# Mutating a nanobody against a rotifer AMP-dependent synthetase/ligase

Target sequence: MLFTFFFVFFIGYYGDEEKTREAIDQDGWLHTGDVGEWTSTGALKIIDRTKHIFKLSQGKYIAPERLEDVYVRSRWVSQIFVDGISTEQSVVAVVIPDEDYVRKHFKSTSKSVTSFADLCKDAKLNEIIFNDLYKLAEKYKLKSYETLSDIYIHPELFSQNNGLLTVTLKTRRTNARQNFEPIIKSLYDVDRRKVNNIE

Starting nanobody: QVQLVESGGGLVQAGGSLRLSCAASGSSFDRLVMGWYRQAPGKQRDFLAVILRFGETAYADSVKGRFTISRDNAKNTAYLQMNSLKVEDTAVYYCAAGLRVSYPPSYWGQGTQVTVSS

In silico complex, binder last:
Amino acid sequence: MLFTFFFVFFIGYYGDEEKTREAIDQDGWLHTGDVGEWTSTGALKIIDRTKHIFKLSQGKYIAPERLEDVYVRSRWVSQIFVDGISTEQSVVAVVIPDEDYVRKHFKSTSKSVTSFADLCKDAKLNEIIFNDLYKLAEKYKLKSYETLSDIYIHPELFSQNNGLLTVTLKTRRTNARQNFEPIIKSLYDVDRRKVNNIE
Amino acid sequence: QVQLVESGGGLVQAGGSLRLSCAASGSSFDRLVMGWYRQAPGKQRDFLAVILRFGETAYADSVKGRFTISRDNAKNTAYLQMNSLKVEDTAVYYCAAGLRVSYPPSYWGQGTQVTVSS
């Protein structure tokens, strides 16, 4: 909707006096996804980074879109959905790889002709992508609880057609969370802590 | 790159206790998942315990209640406290580290021998 976009953009661009009323929780932040800060010139700038904030255990707040902006810098990644569960201490992600980049730079050991869905199940590709995301977390000095503890590699892009993007191409986070709930829970599964290897 | 050095192994009587230490060198210890494994002669390497970045732990059933994994991030060290030791606990004990509990550890120590005598 152009009204919503222009209204947020114009407030941030022109700034606004402290007359802007905010629906604020106990720590002074908006829960509607609109965040304001004062510029060095005293203007009010709208910052949309706390939209969809969620809490991890230990009282740590996550702004998932800020983290997604860091992690999507990986050349392996086309889209990324960062999420977490309030009883857990770190974030996880659903990652849609860049198919063209994967096909050019990853050599599957299973078959010479492999569907993208099959590539997304390849454990070596998963490890390559995870390690690249970990390097980004270090490069951008993310906190430990903001560093991905695991990922799921998914072959289907988020789109308007599958209900995971808005008409303005923003992630519909409630829909994505519902769609991937079993997968996100499995990334925290206790049995994954029993590493069984002899090599 | 992470290097792991175990210490504290040795000979102990059955029913006794022993504490293993694993000193890690390299950066980012606070982001590592630390684990302990053991290998008896002629057997596969067995998982014993894991501790996540924030202190959450999990144990193999064979050692629950007897072994305790811990970590001191200020000292870049993980520990395995072993109580009520049995002759079948005789093995080479390995410290291991990785980024995810769901994947095999990327880094391994040299191992330290623990021998439990009856």

The target was an AMP-dependent synthetase/ligase domain-containing protein from bdelloid rotifers, and the sequence may be just one domain of it. Nothing was measured at the bench: all structures and binding effects here are computed predictions.

The site lay mostly in the target's C-terminal portion. It took in helical residues from Asn126 to Glu138, a stretch from Leu142 to Ile151 ending in a short strand, and helix and loop from Leu187 to Glu199. The loop of Glu88, Gln89 and Ser90 completed it.

Residues are numbered sequentially along each chain, without an antibody numbering scheme. Every mutation was made in the nanobody, on the best design so far, called the reference. The first reference was the starting nanobody, whose position on the target could not be modelled with confidence.

## Round 1: Val50 to Gln

Changing Val50 to Gln in CDR2 was predicted to be deleterious. A small branched hydrocarbon gave way to a longer, polar amide, but neither version had a dependable placement on the target, so no contact could explain the result. Val50 stayed.

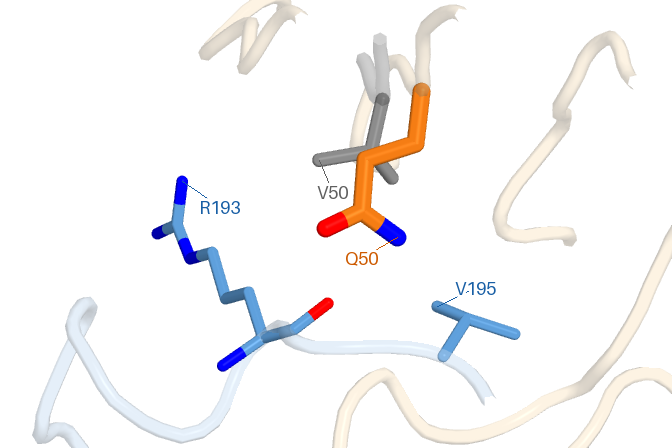
Val50 to Gln with the target's Arg193 and Val195; in the close-ups the old side chain is gray, the new one orange and the target's residues blue. Only one of the repeated predictions is pictured each time, with dashes for its possible hydrogen bonds; the text goes by what most predictions agree on, which may be fewer bonds.

## Round 2: Ser102 to Ile

With Ser102 to Ile in CDR3, predicted affinity fell. Isoleucine added hydrophobic bulk and removed a hydroxyl capable of hydrogen bonding. The binding mode remained uncertain, and the mutation was dropped.

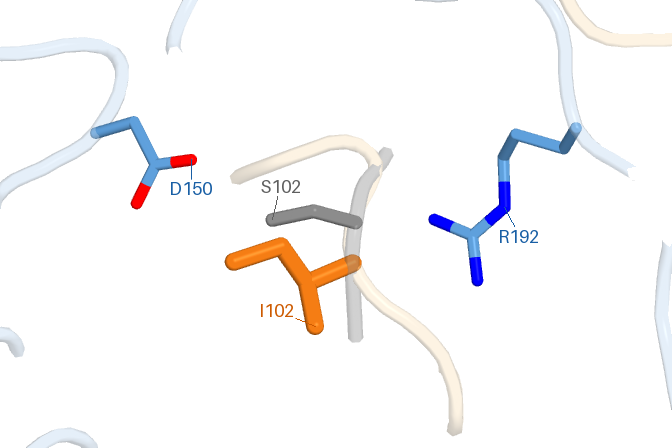
Ser102 to Ile, shown with Asp150 and Arg192 of the target.

## Round 3: Phe54 to Val

The CDR2 mutation Phe54 to Val gave what was expected to be a weaker binder. Valine offers much less packing surface than an aromatic ring, though without a reliable complex that could not be confirmed as the cause. Phe54 was retained.

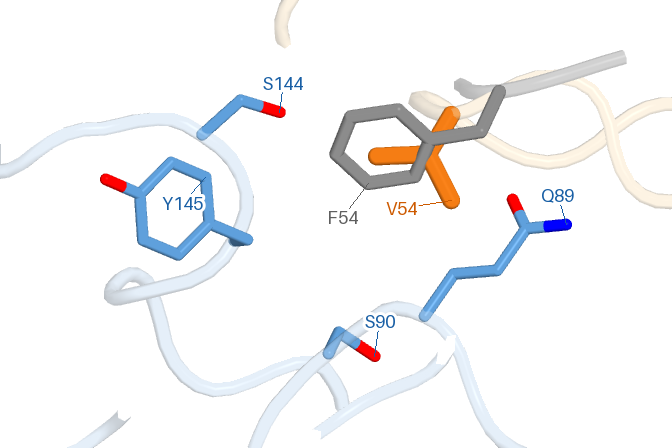
Phe54 to Val with the target's Gln89, Ser90, Ser144 and Tyr145.

## Round 4: Tyr103 to Leu

For Tyr103 to Leu in CDR3, predicted affinity was lower. Leucine kept some hydrophobic bulk but had neither ring nor hydroxyl. The nanobody's orientation was still unresolved, and the reference did not change.

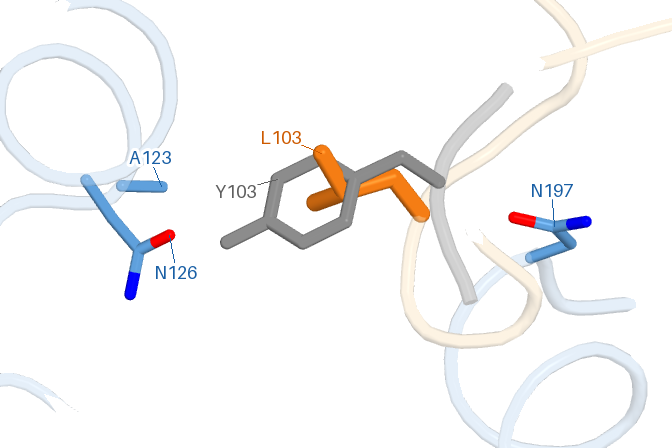
Tyr103 to Leu alongside target residues Ala123, Asn126 and Asn197.

## Round 5: Leu52 to Ile

Leu52 to Ile, in CDR2, was predicted to be damaging and was discarded. These isomers differ only in where the side chain branches, and the models were too uncertain to show why that mattered.

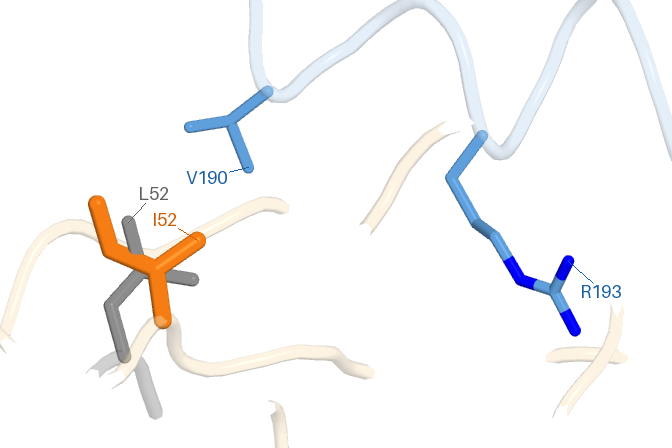
Leu52 to Ile, drawn with the target's Val190 and Arg193.

## Round 6: Glu56 to Tyr

Mutating Glu56 to Tyr in CDR2 was predicted to be neutral. Exchanging a negative charge for an uncharged ring left the placement as doubtful as before. With no clear gain, Glu56 remained in the reference.

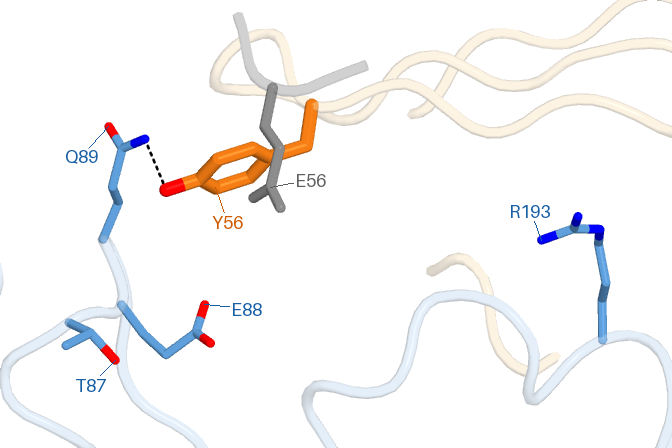
Glu56 to Tyr with Thr87, Glu88, Gln89 and Arg193 of the target.

## Round 7: Leu99 to Phe

Predicted affinity fell with Leu99 to Phe in CDR3. The side chain became larger and more rigid, but there were no trustworthy contacts to compare. The starting nanobody continued as the reference.

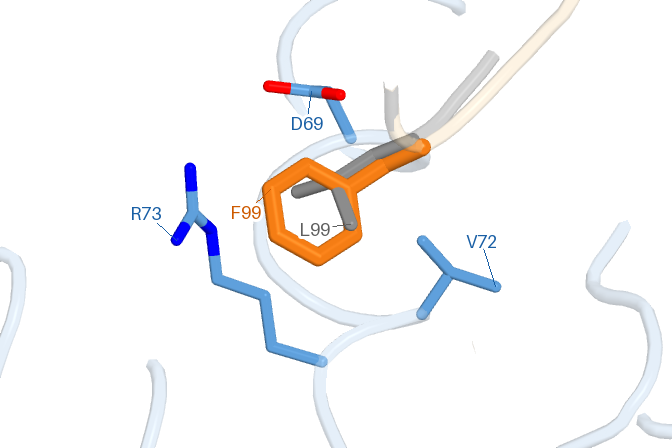
Leu99 to Phe, with the old binder laid onto the new pose and the target's Asp69, Val72 and Arg73 drawn.

## Round 8: Ser102 to Asn

Ser102 to Asn was predicted to be beneficial, and the mutant became the reference. The nanobody now had a well-defined position. Asn102 hydrogen-bonded to the backbone of the target's Asp189 and Asp191 and lay against Val190, Asp191 and Lys194.

An amide can both donate and accept hydrogen bonds, which suits exposed backbone. Serine was probably too short for this role, and the isoleucine of round 2 had no polar group to offer.

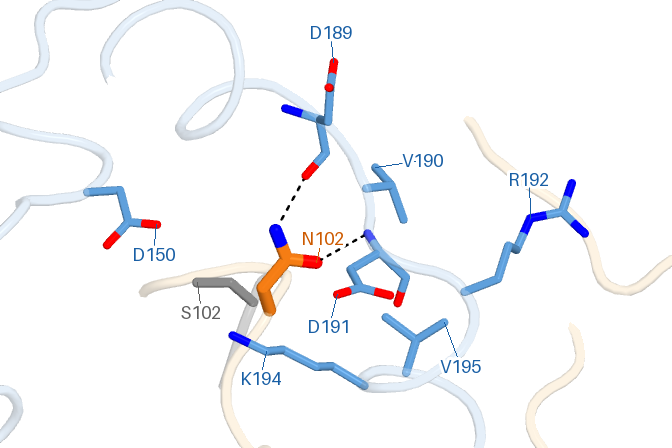
Ser102 to Asn with target residues including Asp189, Val190, Asp191 and Lys194.

## Round 9: Arg53 to Tyr

After Arg53 to Tyr in CDR2, predicted affinity was far lower. Arginine had hydrogen-bonded to the backbone of the target's Ser144, Thr147 and Leu148 while resting on Ser149. A guanidinium group can serve several carbonyls at once, as a tyrosine hydroxyl cannot. The mutant could no longer be placed reliably, suggesting that this reference depended on those bonds, and Arg53 was kept.

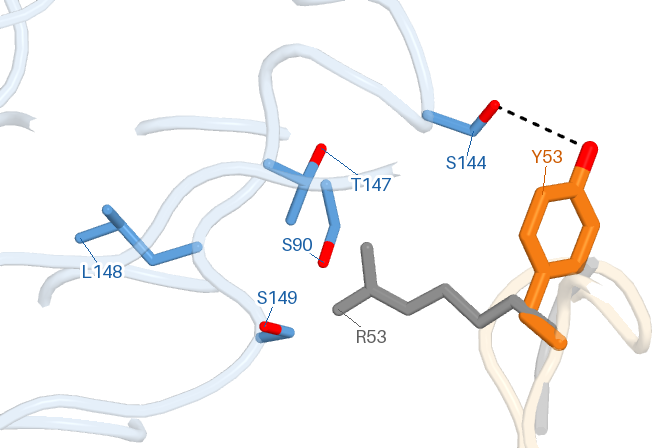
Arg53 to Tyr with the target's Ser90, Ser144, Thr147, Leu148 and Ser149.

## Round 10: Tyr103 to Arg

The Tyr103 to Arg mutant was expected to be a weaker binder and was set aside. Tyrosine had made a hydrogen bond to the target's Asn126, whereas with arginine the whole arrangement became uncertain. Together with the leucine result, this suggested that the position needed the combination of a rigid ring and a polar tip.

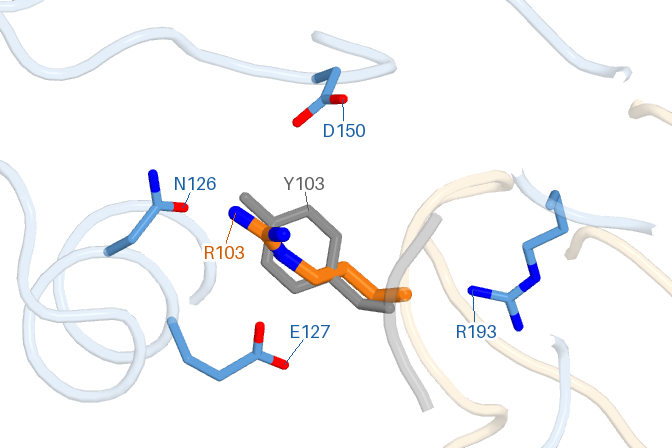
Tyr103 to Arg, shown with target residues Asn126, Glu127, Asp150 and Arg193.

## Round 11: Ser28 to Thr

Ser28 to Thr in CDR1 was predicted to be tolerated, with no clear change either way. Serine had only grazed the target's Tyr134 and Glu138, and threonine just brushed Tyr134. An extra methyl group apparently had little to do at this fringe, and Ser28 stayed.

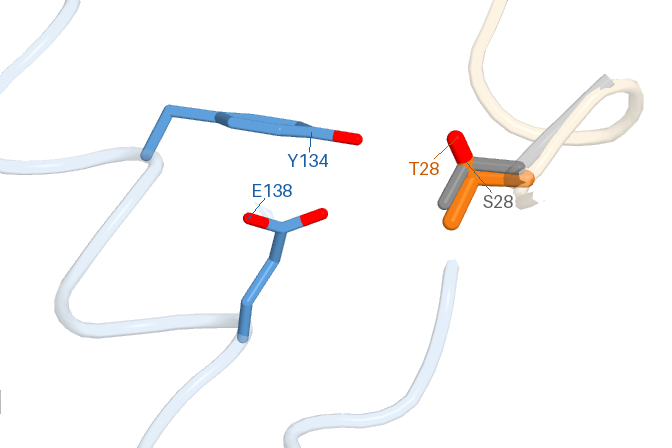
Ser28 to Thr with Tyr134 and Glu138 of the target.

## Round 12: Arg53 to Tyr, Phe54 to Tyr and Glu56 to Lys

Together, Arg53 to Tyr, Phe54 to Tyr and Glu56 to Lys were predicted to be advantageous, and all were carried forward. Glu56 had sat near the target's Glu88, one negative charge beside another. Lys56 formed a salt bridge with that glutamate and a hydrogen bond to the backbone of the target's Tyr188.

Tyr53 gave up arginine's backbone bonds and rested on the target's Ser90 and Ser144. Tyr54 kept phenylalanine's contact with Gln89 but not those with Ser144 and Tyr145. In CDR3, Pro104 gained packing on the target's Ile198, while Asn102 lost its packing on Val190.

Tyr53 alone had been predicted to be very damaging, so its effect evidently depended on its neighbors. The charge reversal was a plausible source of compensation, but it was never tested separately.

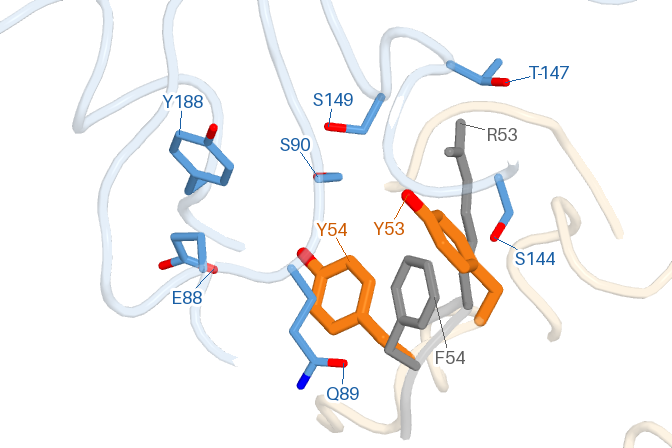
Arg53 to Tyr and Phe54 to Tyr with target residues including Glu88, Gln89, Ser90, Ser144 and Tyr188.

## Round 13: Leu52 to Thr and Ala58 to Asp

Predicted affinity rose with the CDR2 pair Leu52 to Thr and Ala58 to Asp, making this the new reference. Leu52 had scarcely reached the target's Val190, and Thr52 had no persistent contact. Asp58 lay against Val190, as alanine had.

The larger changes were elsewhere. In the framework, Tyr37 and Phe47 left the target's Val195 for Arg192, making a hydrogen bond and a packing contact respectively, and Arg45 came away from Ile198. Tyr54 gained the target's Ser149. An acid near Arg192 may have encouraged this shift, but neither mutation could be credited individually.

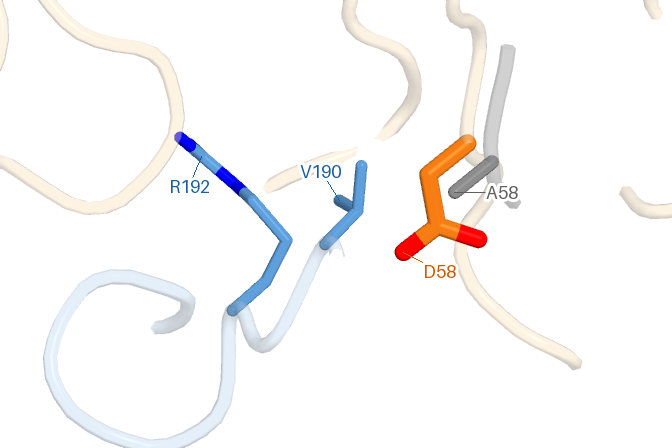
Ala58 to Asp with the target's Val190 and Arg192.

## Round 14: Val50 to Ile and Tyr54 to Leu

Combining Val50 to Ile with Tyr54 to Leu was predicted to be strongly deleterious, and both were rejected. Position 50 made no lasting target contact with either residue. Leu54 still packed on the target's Gln89 and Ser90, and its backbone hydrogen-bonded to Gln89, but it lost Ser149.

The target's Arg192 gained a salt bridge with Asp58, yet lost its contacts with the nanobody's Tyr37, Phe47 and Val101 and came close to the like-charged Lys64. As in round 3, removing the ring at 54 accompanied a predicted loss, although Ile50 may have shared responsibility.

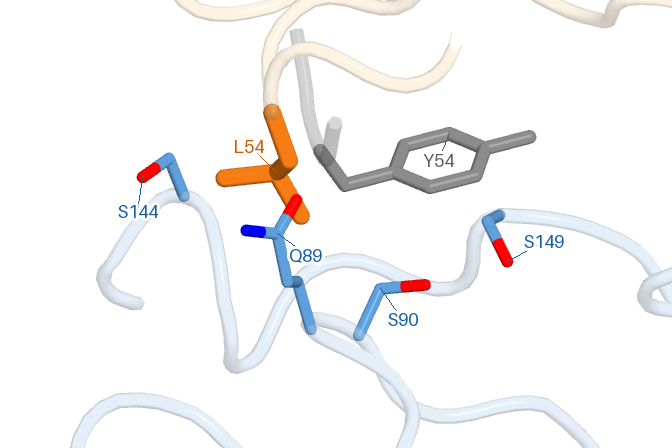
Tyr54 to Leu alongside the target's Gln89, Ser90, Ser144 and Ser149.

## Round 15: Arg100 to Gly

With Arg100 to Gly in CDR3, predicted affinity was higher, and glycine was adopted. Arginine had formed a salt bridge with the target's Asp150, hydrogen-bonded to Asn126 and packed on Phe130. Glycine only skimmed Phe130 and Ser149, so the local contacts did not explain the gain.

In CDR1, however, Arg31 gained hydrogen bonds from its own backbone to the target's Tyr134 and to the backbone of the target's Lys143. Phe47 regained Val195, while Leu99 left Phe130, and Tyr37 and Val101 lost their bonds to Arg192. Removing a bulky side chain may have let the nanobody settle differently. An attractive salt bridge was no proof that its residue was the best choice.

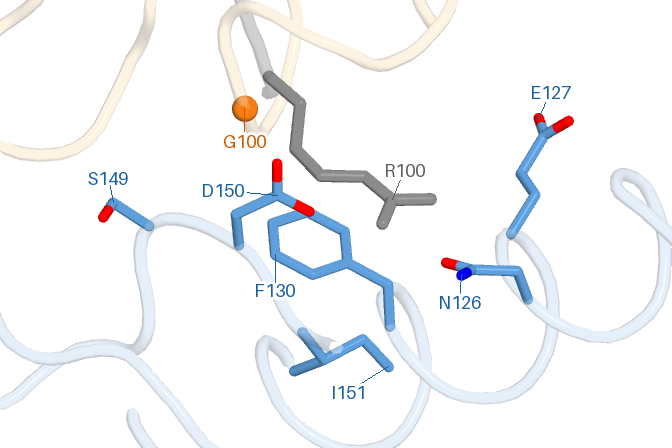
Arg100 to Gly with target residues including Asn126, Phe130, Ser149 and Asp150.

## Round 16: Leu99 to Gln and Pro104 to Asn

The CDR3 double mutant, Leu99 to Gln and Pro104 to Asn, was expected to be a much weaker binder. Leu99 had packed on the target's Asn131 and Tyr134, whereas Gln99 lay on Phe130 and Tyr134. Pro104 had rested on the target's Glu127, but Asn104 made only glancing contact with Ile198. Arg31 also lost its hold on the target's Lys143 and Thr147.

Glutamine may have suited the aromatic patch poorly, or losing proline may have loosened the loop; the pair could not separate these explanations. Neither mutation was kept.

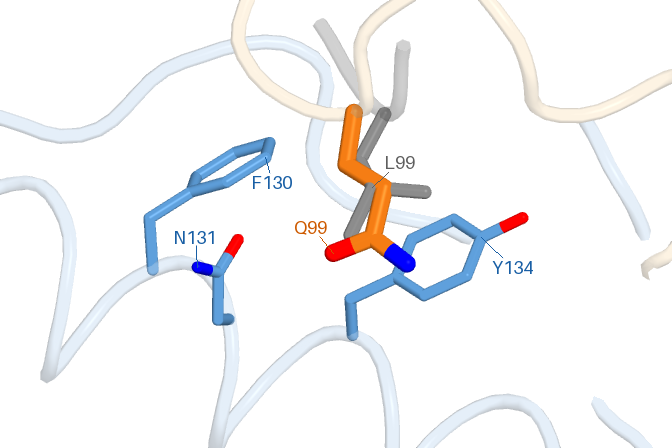
Leu99 to Gln with the target's Phe130, Asn131 and Tyr134.

## Round 17: Ser27 to Arg

Ser27 to Arg in CDR1 was predicted to be beneficial and joined the reference. Serine had been only marginally in contact with the target's Glu138, while the longer, positively charged arginine formed a salt bridge with it. That pairing probably outweighed a loss of packing between Asn102 and the target's Val190.

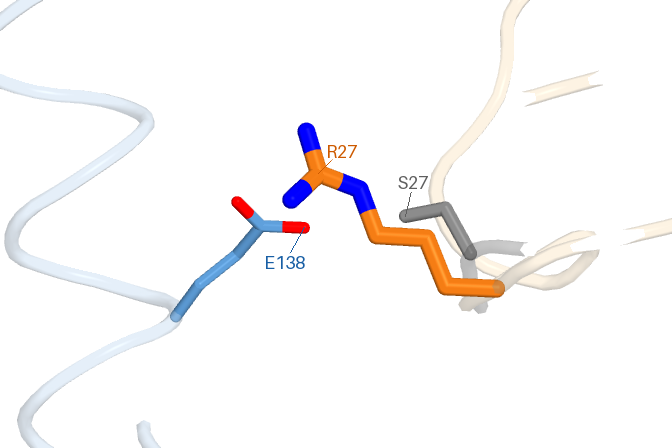
Ser27 to Arg with Glu138 of the target.

## Round 18: Arg27 to Leu, Tyr53 to Phe and Asp58 to Glu

Predicted affinity fell sharply when Arg27 to Leu, Tyr53 to Phe and Asp58 to Glu were combined, and the reference stood. Leu27 lost the salt bridge to the target's Glu138 and found no stable replacement. Phe53 packed on the target's Ser144 just as tyrosine had, and Glu58 preserved the Val190 packing and Arg192 salt bridge that Asp58 was by then making.

Elsewhere, Leu99 gained the target's Asn131, but Lys56 lost its bridge to Glu88 and Arg31 lost Lys143 and Thr147. Losing Arg27 probably contributed, given the previous round, though the conservative changes could not be cleared.

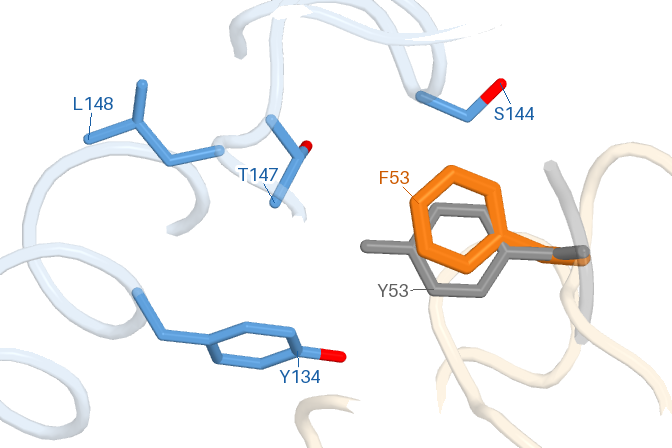
Tyr53 to Phe with the target's Tyr134, Ser144, Thr147 and Leu148.

## The resulting design

The best design was the reference from round 17, with a confidently modelled interface and a predicted affinity far above the start. It carried Ser27 to Arg, Leu52 to Thr, Arg53 to Tyr, Phe54 to Tyr, Glu56 to Lys, Ala58 to Asp, Arg100 to Gly and Ser102 to Asn.

Final nanobody: QVQLVESGGGLVQAGGSLRLSCAASGRSFDRLVMGWYRQAPGKQRDFLAVITYYGKTDYADSVKGRFTISRDNAKNTAYLQMNSLKVEDTAVYYCAAGLGVNYPPSYWGQGTQVTVSS

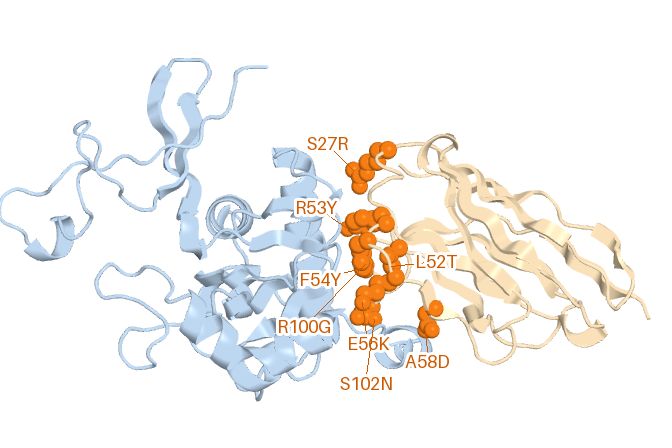
The whole final complex, with the target pale blue, the binder pale orange and side chains that differ from the start as orange spheres.

## What this target wants from a binder

In CDR3, the predictions favored an amide at 102, bonding to the target's Asp150 and the backbone of Asp189 and Asp191. They favored tyrosine at 103, bonding to Asn126 and Asp150 and packing on Glu127 and Phe130. Glycine was preferred to arginine at 100. Nonpolar Leu99, Val101 and Pro104 covered the target's Tyr134, Val190 and Ile198 respectively.

Around this loop, the favored design matched charges, with Arg27 facing the target's Glu138, Lys56 facing Glu88 and Asp58 facing Arg192. That arginine also met the nanobody's Phe47 and the backbone of Tyr59. Arg31, never mutated, engaged the target's Tyr134, Leu142, Lys143 and Thr147. Rings at 53 and 54 covered Ser144 and the Gln89, Ser90 and Ser149 patch, although Tyr53 was favored only alongside Tyr54 and Lys56.

The predictions argued against isoleucine at 102, leucine or arginine at 103, and replacing Arg53 with tyrosine on its own. With less certainty, because the evidence came from combined mutations or unresolved complexes, they also discouraged aliphatic residues at 54, an acid at 56, leucine at 27, and the substitutions tried at Val50, Leu99 and Pro104.